# Reshaping an antibody interface against a Flavobacteriales glyoxalase

The target was a protein from Flavobacteriales annotated as a glyoxalase, and the sequence used may be only one domain of it. The binding site was largely helical, mixing charged and polar side chains with a few hydrophobic ones.

Target sequence: MTNKERPKINVSNRREVHLELEMFQNKVLRPILKMQHDIILKTFHNHIEKSSIKWTKLNQIKKIKCINDELSKNLQIKHLIIGLIVGHLNDLELDQYLRNTKEYNKRIIQMTKQRIQSTINF

Starting antibody variable domains: VH: QVQLVESGGGVVKPGGSLRVSCVVSGFTFDEDVMHWVRQAPGKGLEWVSSIRADGKLTNYAESVKGRFTISRDNAKNSLYLQMNSLRAEDTAVYYCARIPNLGEGLRRGSPWGQGTLVTVSS VL: QAVVTQPPSVSGAPGQRVIISCTGSGSFGDEDGNVHWYQQLPGTAPKLLIYGDSYQASGVPDRFSGSKSGTSASLAITGLQAEDEADYYCQSFEGFLRVVFGGGTKLTVL

Modelled complex:
């Protein structure tokens, strides 16, 4: 092995890894979230109904904050949402997902937050 | 190619009003939160206002609340800032900006315009 | 309301590494990738450099990197070059539809 670019051999050119994350998010994960829109909403609201959260007493700003906080801190709803999306990956997509699970999960949760929050009307 | 072009800056007396505009091309304007950010001569960046993609929710910096109104016309890919009761300290370059979050990634870039100068002078 | 603090200036010689800090009065929110960095060259609009704590924007050299821990975020610039002389801003989110900028850091290349 006589590659003069040894620091770059570690597979990760940071630019290429960043592009891979963005492409997977936008070409694979986002279409699945769009397809799963109704299921995501029903699942989230069922979670809220079974919780101690008084959703109907929250104003719209507090509802938006509640969505953010629950999807950031509640592992049960986070894992359920991630499962709803990951379950639609084909074999090649799943292999890619499994190589960078932490980063893809962050993006799934952020997209889910935005999707549910967009349904809050004023 | 993504472009944000601000216009409507000029010289106005204290207590006056001015409307600045931003026309956006090269991305789907109606899906993004948009922002106004200003920079007084020789000073740092100061957030002014933000508006949700549907135009139904806004927020303002305390220094401009009650005097400035952000709005958008998604059919015209345009963002507006109506500035009333202008003060000398409102003198700044006003930037139209898209500020990303992890849920969107960089699928459309994160452009800022070149700004439009508003000068409040007696 | 959150306050975000940056040193007013930093300097370094060509080829050196510099770090620009960004300190919040509280935590920078959750782990949702909410700290961004901008470069502003004299007379130009700000340009996004790092988003989501550590992700490089398109066209940004690898020598620019970002990190975040607790109440602190950092921009590291290695292999410092003359063209890196600029103002640098960190930016975070506070609550809903609210954005907070640091005061900016002037980087001087010696």
């Amino acid at each position: 092995m006589t590659n003069k670019e040894r620091p770059k051999i570690n597979v990760s050119n940071r630019r290429e890894v960043h592009l891979e994350l963005e492409m997977f998010q936008n070409k694979v994960l986002r279409p699945i979230l769009k397809m799963q829109h109704d299921i995501i909403l029903k699942t989230f609201h069922n979670h809220i109904e079974k919780s101690s959260i008084k959703w109907t007493k929250l104003n719209q700003i507090k509802k938006i904050k509640c969505i953010n906080d629950e999807l950031s801190k509640n592992l049960q709803i986070k894992h359920l949402i991630i499962g709803l999306i990951v379950g639609h990956l084909n074999d090649l997509e799943l292999d890619q997902y499994l190589r960078n699970t932490k980063e893809y999960n962050k993006r799934i949760i952020q997209m889910t937050k935005q999707r549910i929050q967009s349904t809050i009307n004023f | 190619q993504v472009q944000l072009v601000e216009s409507g800056g000029g010289v106005v007396k204290p207590g006056g009003s001015l409307r600045v505009s931003c026309v956006v091309s090269g991305f789907t304007f109606d899906e993004d939160v948009m922002h106004w950010v200003r920079q007084a001569p020789g000073k740092g960046l100061e957030w002014v206002s933000s508006i949700r993609a549907d135009g139904k929710l806004t927020n303002y910096a305390e220094s401009v609340k009650g005097r400035f109104t952000i709005s958008r016309d998604n059919a015209k890919n345009s963002l507006y800032l109506q500035m009333n009761s202008l003060r000398a300290e409102d003198t700044a370059v006003y930037y139209c900006a898209r500020i990303p979050n992890l849920g969107e990634g960089l699928r459309r870039g994160s452009p800022w315009g070149q700004g439009t100068l508003v000068t409040v002078s007696s | 309301q959150a306050v975000v603090t940056q040193p007013p200036s930093v300097s370094g010689a060509p080829g050196q590494r510099v770090i620009i800090s960004c300190t919040g009065s509280g935590s920078f929110g959750d782990e949702d990738g909410n700290v961004h960095w901008y470069q502003q060259l004299p007379g130009t609009a700000p340009k996004l450099l790092i988003y989501g704590d550590s992700y490089q924007a398109s066209g940004v050299p690898d020598r620019f990197s970002g990190s975040k821990s607790g109440t602190s975020a950092s921009l590291a610039i290695t292999g410092l070059q003359a063209e890196d002389e600029a103002d640098y801003y960190c930016q975070s989110f506070e609550g809903f539809l609210r954005v907070v900028f640091g005061g900016g850091t002037k980087l001087t290349v010696l």

The prefixes H: and L: mark the antibody's heavy and light chains, and unprefixed residues belong to the target. Numbering runs sequentially along each chain. All structures and effects on binding were inferred from computer predictions, not measured.

In the starting model, the third heavy-chain loop lay against Gln25, Arg30 and Gln114, while the light chain reached His18, Ile64 and Lys113. Each step made one replacement in the template, meaning the best design up to that point.

## Step 1: alanine in place of L:Gly33

Computationally, the binder carrying alanine in place of L:Gly33 bound more favorably than the starting template. In the first light-chain loop, the glycine had made no steady target contact, and the alanine only grazed Lys106.

The larger changes were nearby. L:Asp30 gained packing against Ser72 and a salt bridge with Lys73, and L:Asp32 settled against Ile109. The third heavy-chain loop gave up backbone hydrogen bonds to Glu22 and Gln25, along with packing on Gln110. Alanine restricts the backbone more than glycine does, so it may have helped by positioning the neighboring aspartates. This variant became the template.

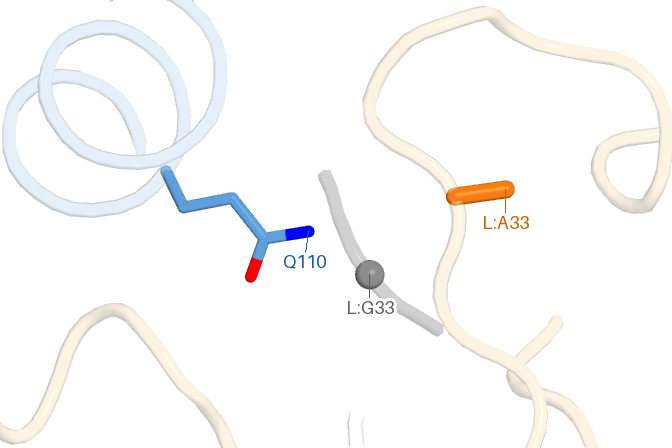
Alanine in place of L:Gly33 near Gln110, with the old binder overlaid on the new pose, the old residue gray, the new one orange and the target blue. Dashes in these pictures mark polar contacts in a single prediction; a bond that most other predictions lack is treated as absent in the text.

## Step 2: phenylalanine in place of L:Tyr55

Scoring placed the variant with phenylalanine in place of L:Tyr55 above the template. This position in the second light-chain loop had packed against His18, Leu21 and Glu103, and had hydrogen-bonded to Glu103. Phenylalanine, lacking the hydroxyl, kept only the packing on Leu21 and Glu103. A nonpolar ring suits a leucine neighbor, but these contacts did not explain the gain. The replacement was carried forward.

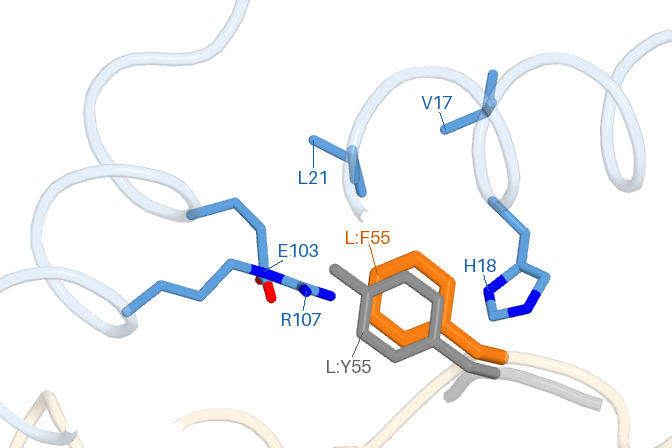
Phenylalanine in place of L:Tyr55, with Val17, His18, Leu21, Glu103 and Arg107.

## Step 3: aspartate in place of H:Glu104

With aspartate in place of H:Glu104, predicted binding deteriorated. The glutamate, in the third heavy-chain loop, had rested against Gln114. Aspartate has the same charge but is one carbon shorter, and it only brushed Gln25, Arg30 and Gln114. The shorter reach may have mattered in this pose. The template kept its glutamate.

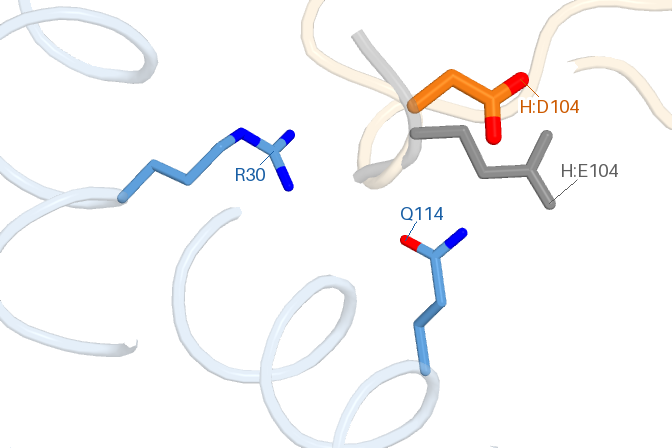
Aspartate in place of H:Glu104, with Arg30 and Gln114.

## Step 4: aspartate in place of L:Gly95

Against the target, the variant with aspartate in place of L:Gly95 was predicted to outperform the template. The glycine, in the third light-chain loop, had scarcely reached Asn68, whereas aspartate packed against both Ile64 and Asn68.

Elsewhere, H:Arg52 gained hydrogen bonds to the backbone of Gln117 and Ile120, and H:Leu57 met Ile61, although L:Asp32 lost its packing on Ser72. The added side chain plausibly filled a gap and helped seat both chains. This design became the template.

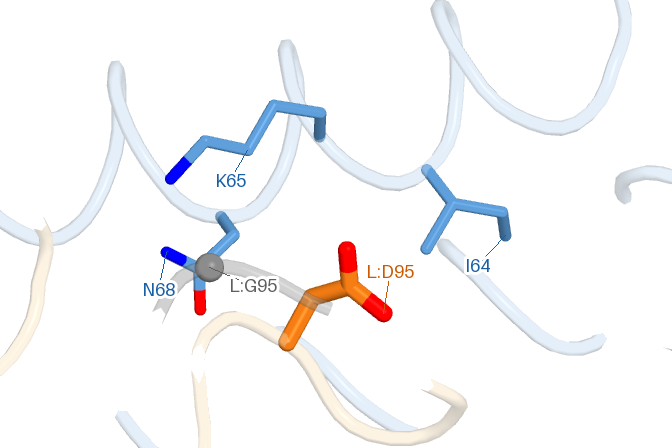
Aspartate in place of L:Gly95, with Ile64, Lys65 and Asn68.

## Step 5: tyrosine in place of L:Phe55

In the calculations, the binder with tyrosine in place of L:Phe55 bound comparably to the template. Both rings packed against His18 and Leu21. Tyrosine restored the hydrogen bond to Glu103, and the backbone of L:Val60 bonded to Arg15, without net benefit.

This reversal of step 2 suggested that phenylalanine's advantage depended on context. A hydroxyl must shed water to bind, which may offset the bond it makes. Phenylalanine stayed.

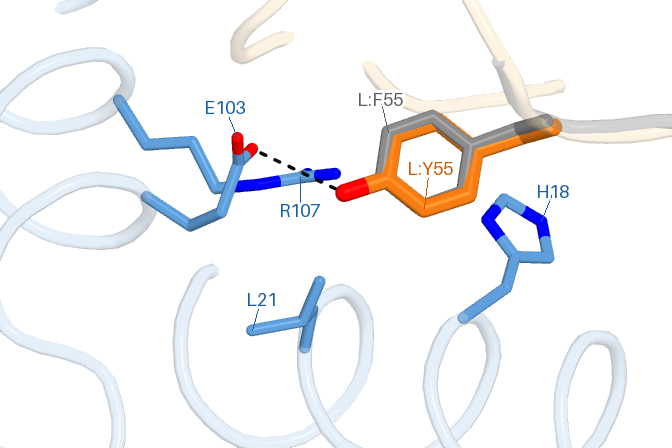
Tyrosine in place of L:Phe55, with His18, Leu21, Glu103 and Arg107.

## Step 6: isoleucine in place of L:Phe96

Isoleucine in place of L:Phe96 scored level with the template. The phenylalanine had reached from the third light-chain loop to both Ile64 and Gln117, while the smaller isoleucine kept only Gln117. New contacts elsewhere may have compensated, including a hydrogen bond from H:Asn101 to Gln110 and packing of H:Leu106 on His18. The replacement was not retained.

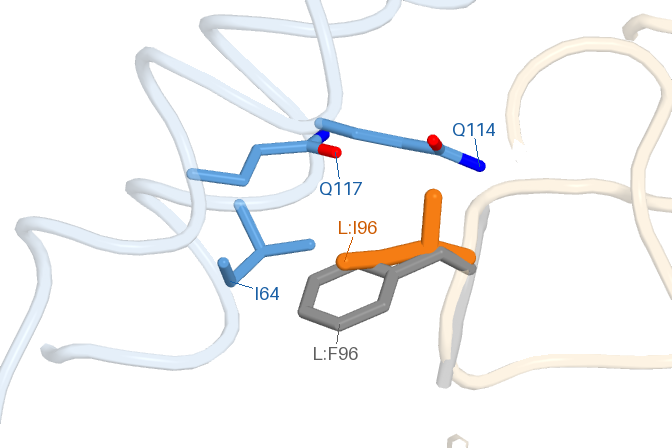
Isoleucine in place of L:Phe96, with Ile64, Gln114 and Gln117.

## Step 7: aspartate in place of H:Glu104, revisited

With aspartate in place of H:Glu104 in the newer template, modelled binding held steady. Here the glutamate only skimmed Gln25, Arg30 and Gln114, and aspartate formed a hydrogen bond to Gln114. Unlike in step 3, there was little packing to lose, which may explain the different outcome. Glutamate remained.

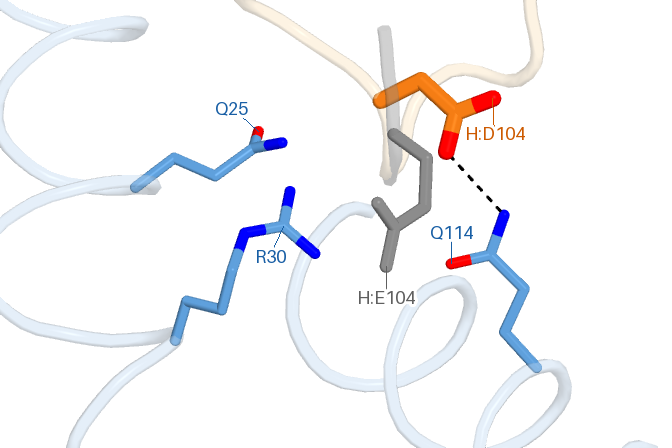
Aspartate in place of H:Glu104, with Gln25, Arg30 and Gln114.

## Step 8: tryptophan in place of H:Glu104

The variant with tryptophan in place of H:Glu104 was predicted to perform on par with the template. Its large ring packed against Gln114, which glutamate had only grazed. The backbone of L:Glu94 gained a hydrogen bond to Lys65, while H:Leu106 lost its packing on Glu22. In this template, the position apparently needed neither a negative charge nor a particular size. Tryptophan was not adopted.

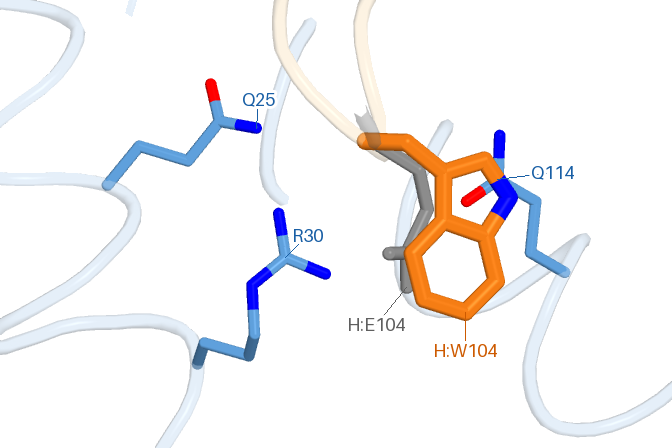
Tryptophan in place of H:Glu104, with Gln25, Arg30 and Gln114.

## Step 9: histidine in place of L:Tyr51

Computed binding with histidine in place of L:Tyr51 was comparable to the template's. This framework tyrosine had both packed against and hydrogen-bonded to His18, and the smaller ring kept just the packing. The backbone bond from H:Leu102 to Gln25 also disappeared, while bonds formed from H:Asn101 to Gln110 and from L:Val60 to Arg15. These exchanges may have balanced out. The template was unchanged.

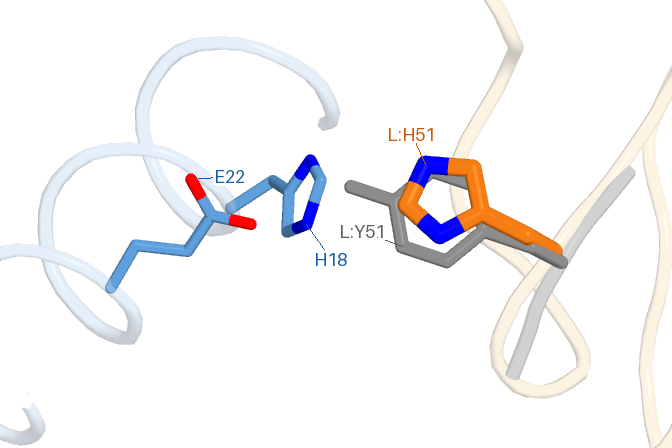
Histidine in place of L:Tyr51, with His18 and Glu22.

## Step 10: lysine in place of H:Gly103

Scoring put lysine in place of H:Gly103 below the template. The glycine backbone, in the third heavy-chain loop, had hydrogen-bonded to Arg30. With lysine, the backbone bonded to Gln25 instead, and the distant L:Asp62 lost contact with Val11. A long, positive side chain was probably a poor fit near an arginine, and the loop may have needed glycine's flexibility. Glycine was kept.

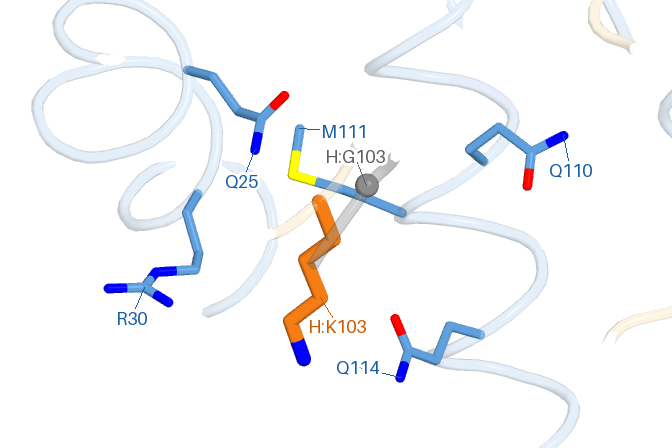
Lysine in place of H:Gly103, with Gln25, Arg30, Gln110, Met111 and Gln114.

## Step 11: threonine in place of L:Asp30

With threonine in place of L:Asp30, predicted binding deteriorated sharply. The aspartate had packed on Ser72 and formed a salt bridge with Lys73, despite lying near the like-charged Asp69. Neutral threonine touched both Ser72 and Lys73 but could not pair charges, and the contact between L:Asp62 and Val11 was lost too. The salt bridge seemed to be worth much more than relief from the repulsion. Aspartate stayed.

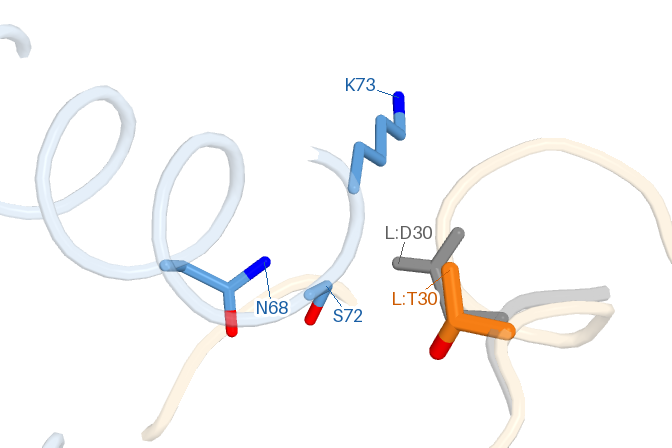
Threonine in place of L:Asp30, with Asn68, Ser72 and Lys73.

## Step 12: tyrosine in place of H:Asp54

Against the target, the variant with tyrosine in place of H:Asp54 fared far worse than the template in the predictions. Neither residue made steady contact with the target, but their neighbors in the second heavy-chain loop were affected. H:Arg52 traded its hydrogen bonds to the backbone of Gln117 and Ile120 for packing on Ser118, and H:Leu57 left Ile61. Aspartates often stabilize turns, and this one may have held the loop in its binding shape. It was retained.

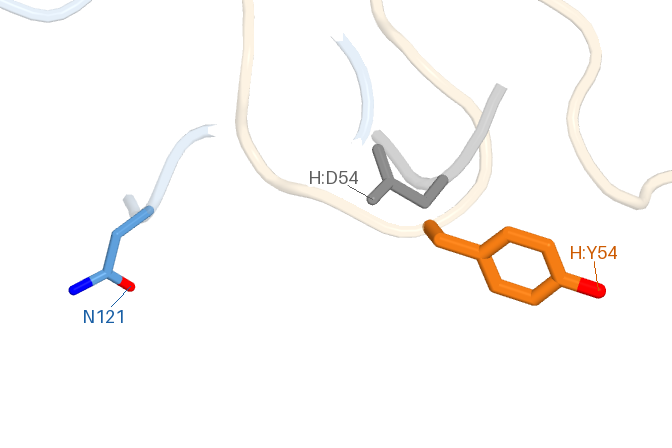
Tyrosine in place of H:Asp54, with Asn121.

## Step 13: tyrosine in place of H:Leu57

Computationally, the binder carrying tyrosine in place of H:Leu57 bound less favorably than the template. In the same loop, leucine had nestled against Gln60, Ile61 and Ile64. Tyrosine kept Ile64 and reached Phe122 but left the other two. H:Asn59 also lost Ile61, and L:Glu94 lost its backbone bond to Asn68. The compact, branched leucine probably fitted this patch better than a long, flat ring, and it stayed.

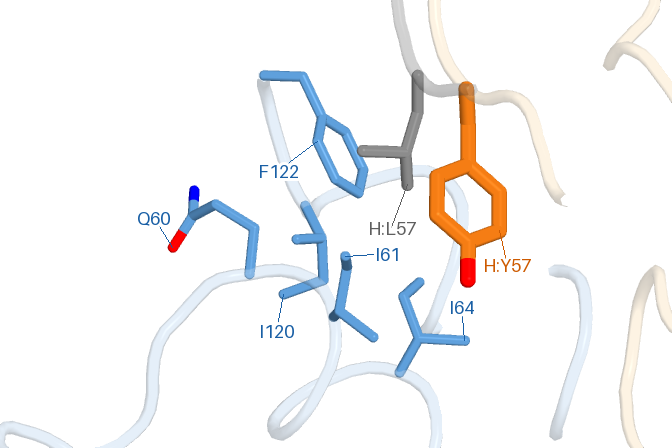
Tyrosine in place of H:Leu57, with Gln60, Ile61, Ile64, Ile120 and Phe122.

## Step 14: tryptophan in place of L:Glu94

Tryptophan in place of L:Glu94 scored below the template. From the third light-chain loop, glutamate had made a salt bridge with Lys65 and a backbone hydrogen bond to Asn68. Tryptophan made only glancing contact with either, and a hydrogen bond to Gln110 passed from L:Asp32 to L:Asn34. Bulk was seemingly no substitute for charge beside this lysine. Glutamate was kept.

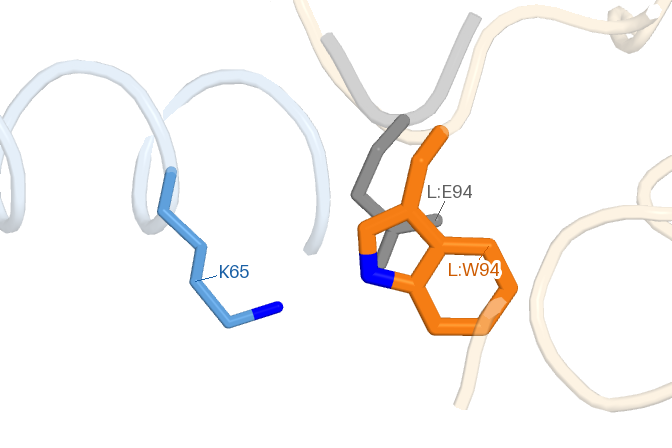
Tryptophan in place of L:Glu94, with Lys65.

## The resulting design

The best design was the template from step 4, carrying L:Ala33, L:Phe55 and L:Asp95 with an unchanged heavy chain. Its predicted binding was far better than the starting antibody's, although the modelled interface was only moderately confident.

Final sequences: VH: QVQLVESGGGVVKPGGSLRVSCVVSGFTFDEDVMHWVRQAPGKGLEWVSSIRADGKLTNYAESVKGRFTISRDNAKNSLYLQMNSLRAEDTAVYYCARIPNLGEGLRRGSPWGQGTLVTVSS VL: QAVVTQPPSVSGAPGQRVIISCTGSGSFGDEDANVHWYQQLPGTAPKLLIYGDSFQASGVPDRFSGSKSGTSASLAITGLQAEDEADYYCQSFEDFLRVVFGGGTKLTVL

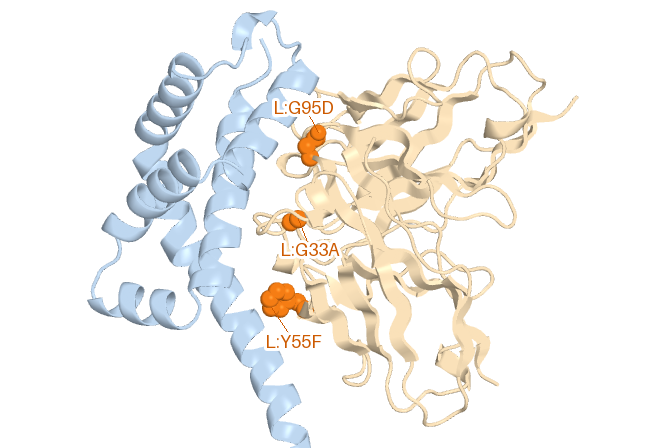
The whole final complex, with the target pale blue, the binder pale orange and the side chains that differ from the start as orange spheres.

## What this target wants from a binder

The predictions favored acidic light-chain residues facing the target's lysines, most clearly L:Asp30 at Lys73 and L:Glu94 at Lys65. L:Glu31, L:Asp32 and L:Asp53 paired with Lys78, Lys113 and Lys106 in the model, though they were never varied.

Around Ile61 and Ile64, the models preferred the compact H:Leu57, with L:Asp95 packing against Ile64 and Asn68. Either aromatic ring tried at L:55 served near His18 and Leu21. Residues that probably shaped loops also mattered: L:Ala33, H:Gly103 beside Arg30, and H:Asp54 near H:Arg52, which bonded to the target backbone. In the final template, L:51, L:96 and H:104 tolerated the alternatives tried without gaining from them.

The predictions argued against neutralizing the tested salt bridges, placing lysine near Arg30, and putting tyrosine at H:54 or H:57, even where the original residue made no steady contact with the target.